Client: What is the target?

Consultant: It is a NifU C-terminal domain-containing protein from Candidatus Uhrbacteria, of the NIF system for FeS cluster assembly. The sequence may cover just one domain.

Client: Here is the target: MLQEEMLKKIEEALVKIRPLLAQDGGDIELLSFDPGTQMVTVRFLGACQGCPMAQFTLQRIIKTTIQESCPFVTDVILNP

And the starting antibody Fv: VH: EVQLLESGGGLVQPGGSLRLSCAASGFTVSSISMNWVRQAPGKGLEWVSSISARRGTTYYADSVKGRFTISRDNSKNTLYLQMNSLRAEDTAVYYCAGYSLMMRKDVWGQGTTVTVSS VL: DIQMTQSPSSLSASVGDRVTITCRSSQRVSFFVNWYQQKPGKAPKLLIFVADTLQSGVPSRFRGSGSETDFTLTISGLQPEDSATYYCQQLLPYPWTFGGGTKVEIK

Folding the sequences together gives this model.
Amino acid sequence: MLQEEMLKKIEEALVKIRPLLAQDGGDIELLSFDPGTQMVTVRFLGACQGCPMAQFTLQRIIKTTIQESCPFVTDVILNP
Amino acid sequence: EVQLLESGGGLVQPGGSLRLSCAASGFTVSSISMNWVRQAPGKGLEWVSSISARRGTTYYADSVKGRFTISRDNSKNTLYLQMNSLRAEDTAVYYCAGYSLMMRKDVWGQGTTVTVSS
Amino acid sequence: DIQMTQSPSSLSASVGDRVTITCRSSQRVSFFVNWYQQKPGKAPKLLIFVADTLQSGVPSRFRGSGSETDFTLTISGLQPEDSATYYCQQLLPYPWTFGGGTKVEIK
């Protein structure tokens, strides 16, 4: 799978989560995908920055949602 | 203490209008998703409308779309539901509810009763 | 719209029993299902959010599980104060939809 196709699939997965984050007044930004480590880096935007549940949300909801359609992703990292 | 208090319920004829208010205390009404959920007598819960935190994007159940309007007034820390063209099936207890996944918040008022009857 | 089919509609159980309530969505909703408890004359109260995360102050005898389309609320060691109606709700796409409710009564 080409790297462009991988990034597109990751972005499509994030689209599923954005309405939920928007309810909380926030958003999420895809920053990068490292093909060597297979790690995705994201940033929470708006009201989600510094939220008490940010790491829980990343680990349970964002990571799980990405990995369901993007099994080539090994981990998701929050960039402050 | 975090509280939501609904008011404005009452008896109204079909085709009439009513405005519900929900006064929030202990938090800012724009800081989390605010919602209206109703429950007809002896029935289950039905989501009616939401307004998102901060940006204020509004959403409606199909059964009320075009007739009901959710809004908030941040200066009064109050959520509203304007209900027009009321029908008998709108008869219910209306709850005001605040919800946030990221903040783990769940706040409900005690409800206000709307009865639509000839 | 996503329908949430909840079963059973009612059940009667003894103190100390394990009870299980199920909720099935008509489409995939990932983990975005909440569970609420409602006692007569009271507003609903969130028990479980995002399928399996216990809300603060909720007794550990409540447990949520499931994903995609099949979700379960389990009460282990039923107590008299658990007599209530329980609702699931999906929160992924609008319109948000509730299950029909499960009334739990103590024998």

Where is the site?

Consultant: It spans target helix residues from K16 to D24 and from A54 to E68, plus loop residues G25 and G46 to C48. Numbering is sequential along each chain, and antibody residues carry VH or VL. All structures and binding outcomes here are computed from predicted interfaces, not measured.

Client: The first trial mutates VH S to E at position 100 and M to D at 102, with VL D to N at 52. What happens?

Consultant: Predicted affinity decreases sharply, with no reliable pose. VH S100 and the VH M102 backbone originally hydrogen-bond to target D24, so two acids there probably repel it. VL D52 also gives up the charge that pairs with target R60.

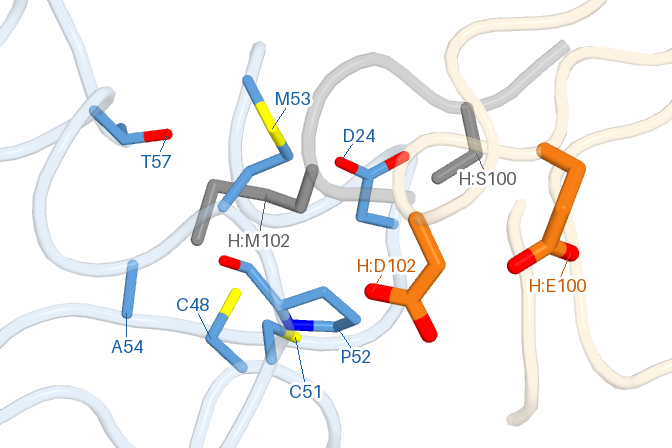
VH M to D at 102 and S to E at 100, overlaid on the earlier pose near target D24 and C48, with old side chains gray, new ones orange and the target blue. Here and below, any dashes link polar atoms that lie close in one sampled model; only those that persist from model to model count as bonds in the text.

Client: What about VH T to P at 28, with VL F to I at 31 and Y to L at 94?

Consultant: These are expected to enhance affinity, and become the working design. VL I31 keeps the packing on target T64, and the VL V50 backbone gains a hydrogen bond to R60. VL L94 loses the tyrosine's hydrogen bond to Q23, and VH P28 makes no lasting contact. No single mutation can take the credit.

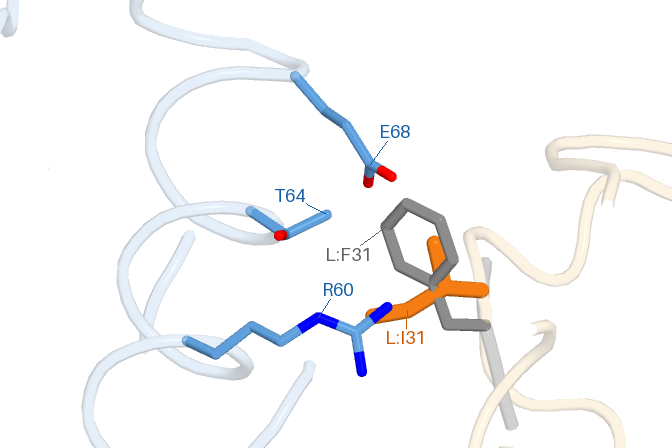
VL F to I at 31, near target R60, T64 and E68.

Client: And VH S to N at 52 and R to Q at 104, with VL W to H at 96?

Consultant: Predicted affinity decreases steeply, and no dependable pose emerges. In the working design, VH S52 rests on target Q23, VL W96 grazes it, and VH R104 lies against M53. Shortening the last two side chains may remove support.

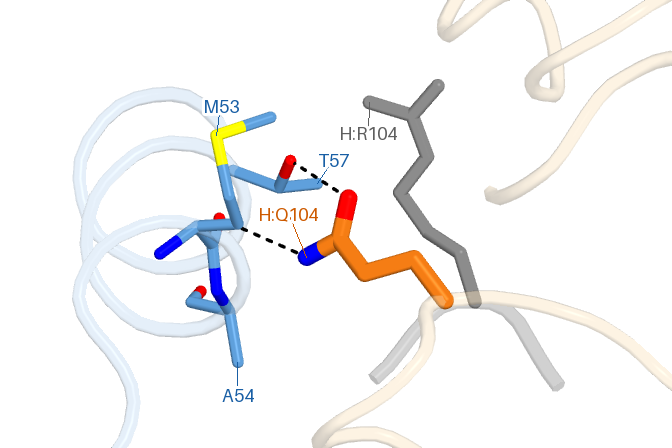
VH R to Q at 104, near target M53, A54 and T57.

Client: Next is VH S to N at 33 and M to R at 102, with VL V to Y at 50.

Consultant: This is expected to reduce affinity greatly, leaving the pose unresolved. VH M102 packs against target D24 and F44, where a partly buried arginine may fit poorly. The other two mutations enlarge residues beside Q23 and R60.

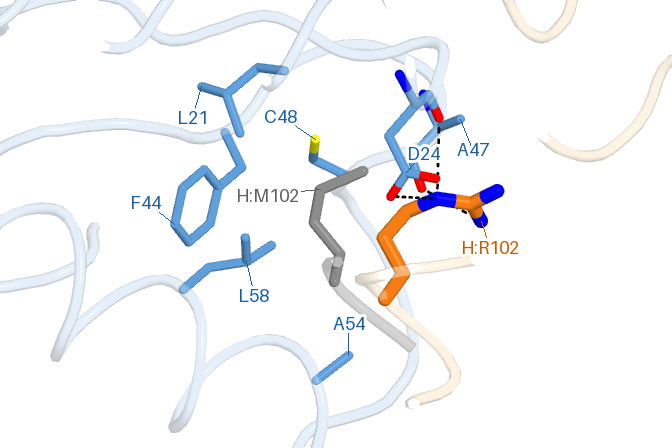
VH M to R at 102, near target D24, F44 and C48.

Client: How about VH L to R at 101, with VL S to F at 30 and F to W at 32?

Consultant: Predicted affinity decreases heavily, without a trustworthy pose. VH L101 and VL F32 share the hydrophobic patch at target L20 and I61, which probably resists added charge and bulk. Phenylalanine also cannot supply the VL S30 hydrogen bond to target E68.

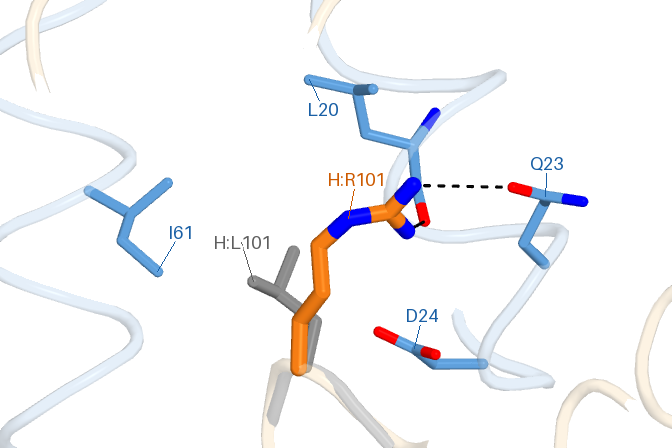
VH L to R at 101, near target L20, D24 and I61.

Client: What of VH S to N at 52 and M to Q at 103, with VL F to L at 32?

Consultant: Predicted affinity increases, making this the working design. VL L32 leaves target I17 but keeps L20 and I61, while VH L101 gains L58, perhaps because a smaller neighbor lets it settle. VH Q103 loses a faint contact with C48. VH N52 adds A22 to Q23, so asparagine is tolerated in this combination, despite its earlier showing.

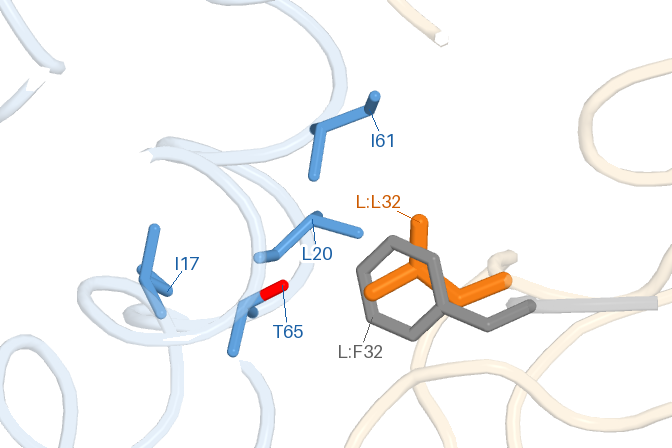
VL F to L at 32, near target I17, L20 and I61.

Client: Then VH A to F at 53, with VL V to Y at 50 and L to Y at 92?

Consultant: Expect these to reduce affinity severely, with no credible pose. VH A53 sits against target D24, backbone bonded to backbone with Q23, so a ring may not fit. The tyrosines add bulk near I61 and K16.

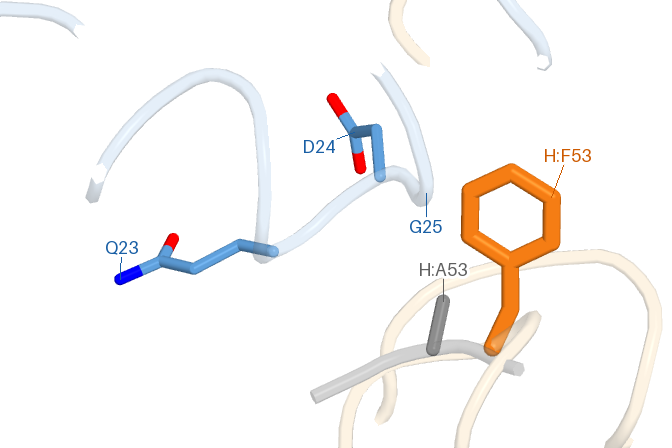
VH A to F at 53, near target Q23, D24 and G25.

Client: And VH R to G at 54, with VL R to S at 28 and S to H at 30?

Consultant: Predicted affinity decreases. Both new VL residues hydrogen-bond to target E68, but the positive charge beside it goes, as does the VL S30 hydrogen bond to T65. VH G54 loses a light touch on G25.

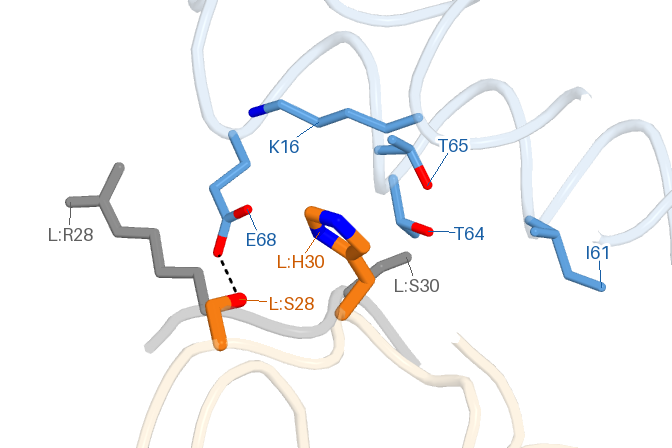
VL S to H at 30 and R to S at 28, near target T65 and E68.

Client: Consider VH N to F at 52 and L to W at 101, with VL R to Y at 28.

Consultant: They are expected to reduce affinity. VH W101 reaches target L21 and T57 but gives up I61 and the backbone hydrogen bond to D24, which may matter more. VH F52 keeps the same neighbors, and VL Y28 meets E68 without a charge.

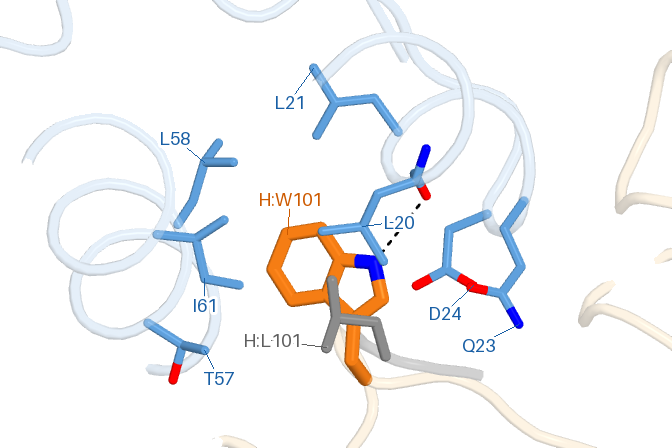
VH L to W at 101, near target L20, L21, D24 and I61.

Client: What about VH L to Y at 101, with VL R to W at 28 and S to T at 30?

Consultant: There is a large decrease in predicted affinity. VH Y101 only brushes target D24 and A54, abandoning the leucine's hold on L20, L58 and I61, a likely cause. VL W28 spreads over T64, T65 and E68, and VL T30 bonds to T64 instead of T65.

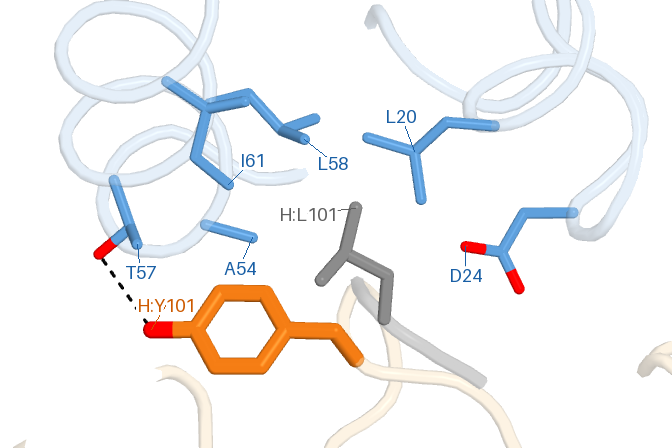
VH L to Y at 101, near target L20, D24, L58 and I61.

Client: Now VH Y to V at 99, with VL R to E at 28 and F to M at 49?

Consultant: Predicted affinity decreases. VL E28 puts an acid beside target E68, probably repelling it. The other mutations lose faint contacts with D24 and T57, and VH L101 loses both L58 and its bond to D24.

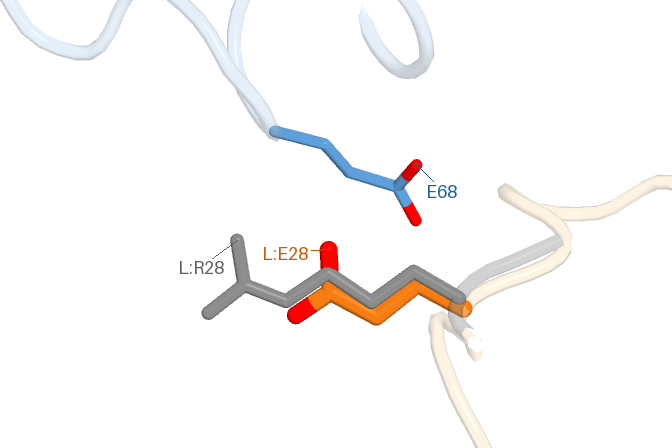
VL R to E at 28, beside target E68.

Client: And VH N to T at 52 and A to T at 53, with VL L to D at 92?

Consultant: These are expected to reduce affinity substantially. VH T52 loses target A22, and VH T53 loses the backbone bond to Q23, perhaps because branching crowds the loop. VL D92 places a charge against hydrophobic L20.

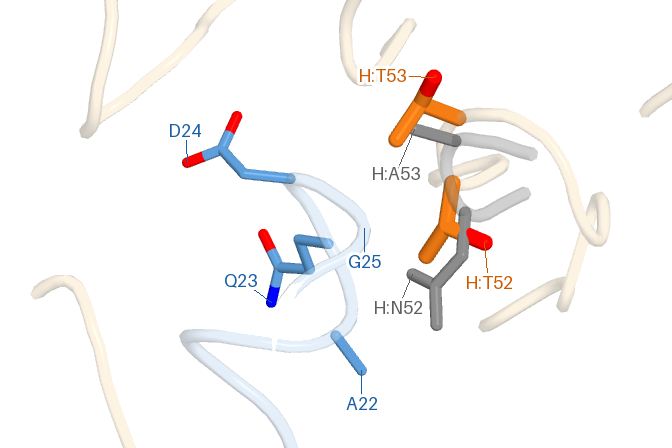
VH A to T at 53 and N to T at 52, near target A22, Q23 and D24.

Client: What follows from VL R to N at 28, S to H at 30 and L to W at 92?

Consultant: A decrease in predicted affinity. VL W92 gains packing on target P19, L20 and Q23, but VL N28 scarcely reaches E68 and VL H30 loses T65. The added surface apparently does not compensate.

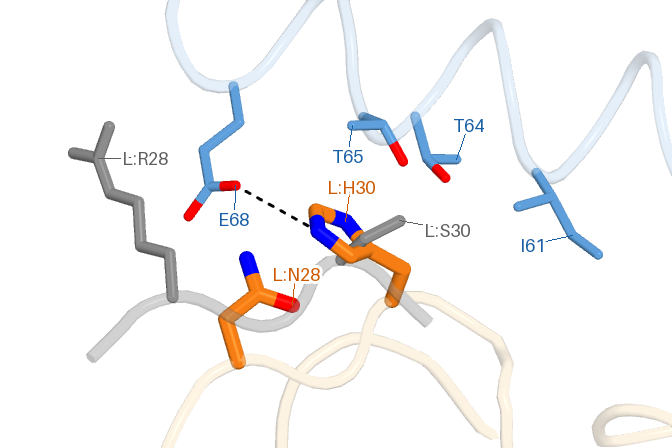
VL S to H at 30 and R to N at 28, near target T64, T65 and E68.

Client: How about VH D to S at 106, with VL R to K at 28 and L to I at 91?

Consultant: Predicted affinity increases, and this becomes the working design. VL K28 loses the bond to the target E68 backbone but keeps the packing and positive charge. VL I91 still grazes L20, and VH S106 stays off the target. The contacts do not explain the gain.

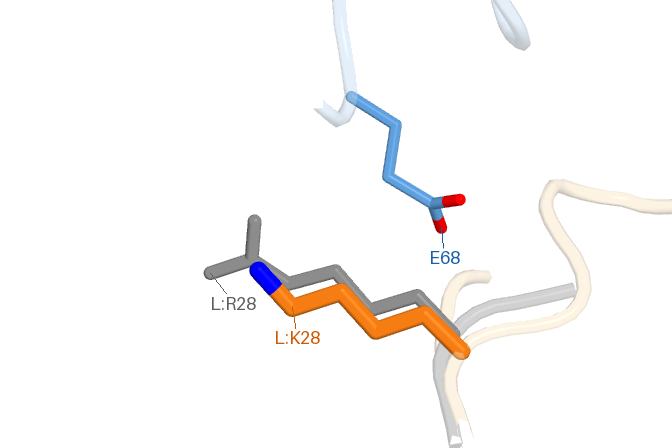
VL R to K at 28, beside target E68.

Client: And VH Y to P at 99 and L to Y at 101, with VL L to T at 94?

Consultant: Predicted affinity decreases greatly. VH Y101 keeps target L20 but loses L58, I61 and the D24 bond, again suggesting a poor fit. VH P99 still skims D24, and VL T94 loses its slight contact with Q23.

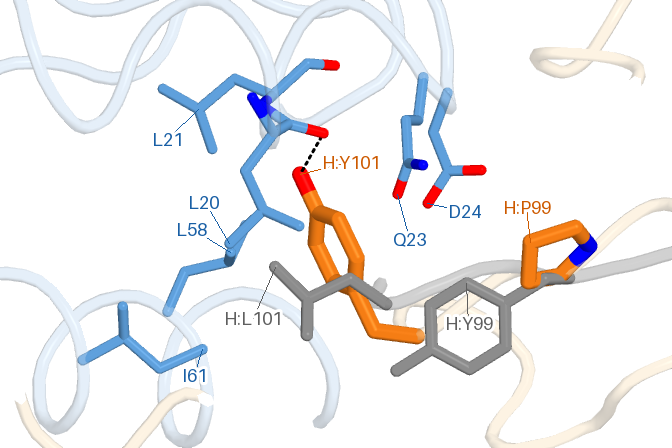
VH L to Y at 101 and Y to P at 99, near target L20, D24, L58 and I61.

Client: What about VH R to N at 54, with VL L to Y at 32 and L to H at 94?

Consultant: They are expected to reduce affinity markedly. VL Y32 keeps target L20 and I61 and bonds to T65, while VL S30 loses T65 and VL K28 loses E68, suggesting a displaced loop. Closer packing of VH N54 on G25 and VL H94 on Q23 does not rescue it.

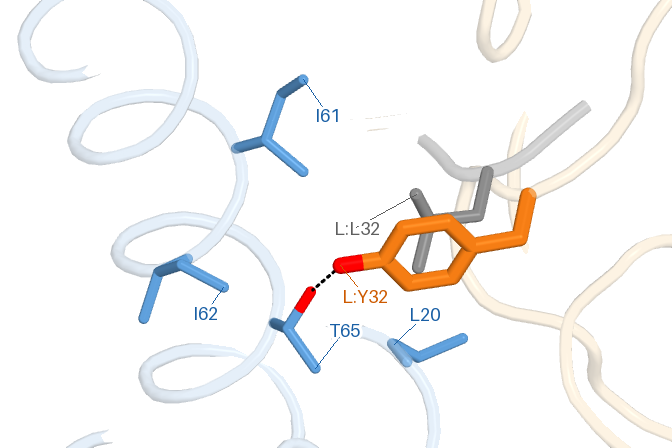
VL L to Y at 32, near target L20, I61 and T65.

Client: Which design is best overall?

Consultant: The working design that introduces VL K28, with predicted affinity far above the start and a confidently modelled interface. Its new residues are VH P28, N52, Q103 and S106, and VL K28, I31, L32, I91 and L94.

Its sequence is: VH: EVQLLESGGGLVQPGGSLRLSCAASGFPVSSISMNWVRQAPGKGLEWVSSINARRGTTYYADSVKGRFTISRDNSKNTLYLQMNSLRAEDTAVYYCAGYSLMQRKSVWGQGTTVTVSS VL: DIQMTQSPSSLSASVGDRVTITCRSSQKVSILVNWYQQKPGKAPKLLIFVADTLQSGVPSRFRGSGSETDFTLTISGLQPEDSATYYCQQILPLPWTFGGGTKVEIK

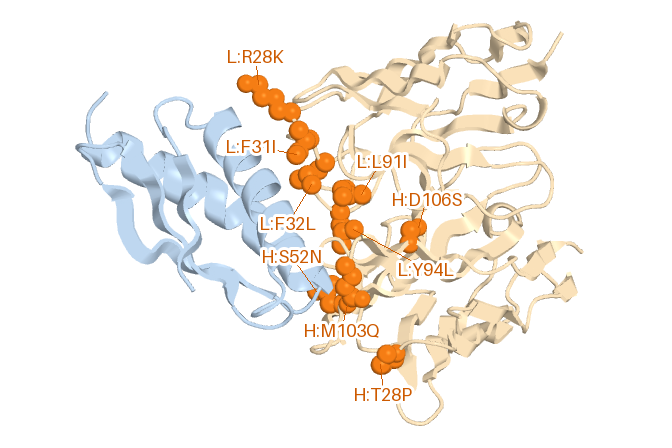
The final complex, target pale blue and binder pale orange, with side chains differing from the start as orange spheres.

Client: So what does this target want?

Consultant: The predictions favor aliphatic side chains on its hydrophobic patch: VH L101 on L20, L58 and I61, flanked by VH M102 and VL I31, L32 and V50. Target D24 takes hydrogen bonds from VH S100 and the VH 101 and 102 backbones, while small VH A53 bonds to the Q23 backbone. At the rim, they favor a positive VL 28 by target E68, VL S30 on T65, and VL D52 paired with R60.

They disfavor acids near target D24 or E68, charge at VH 101 or 102, and large rings at VH 53 or 101 and VL 50. Since mutations come in threes, each preference remains an inference.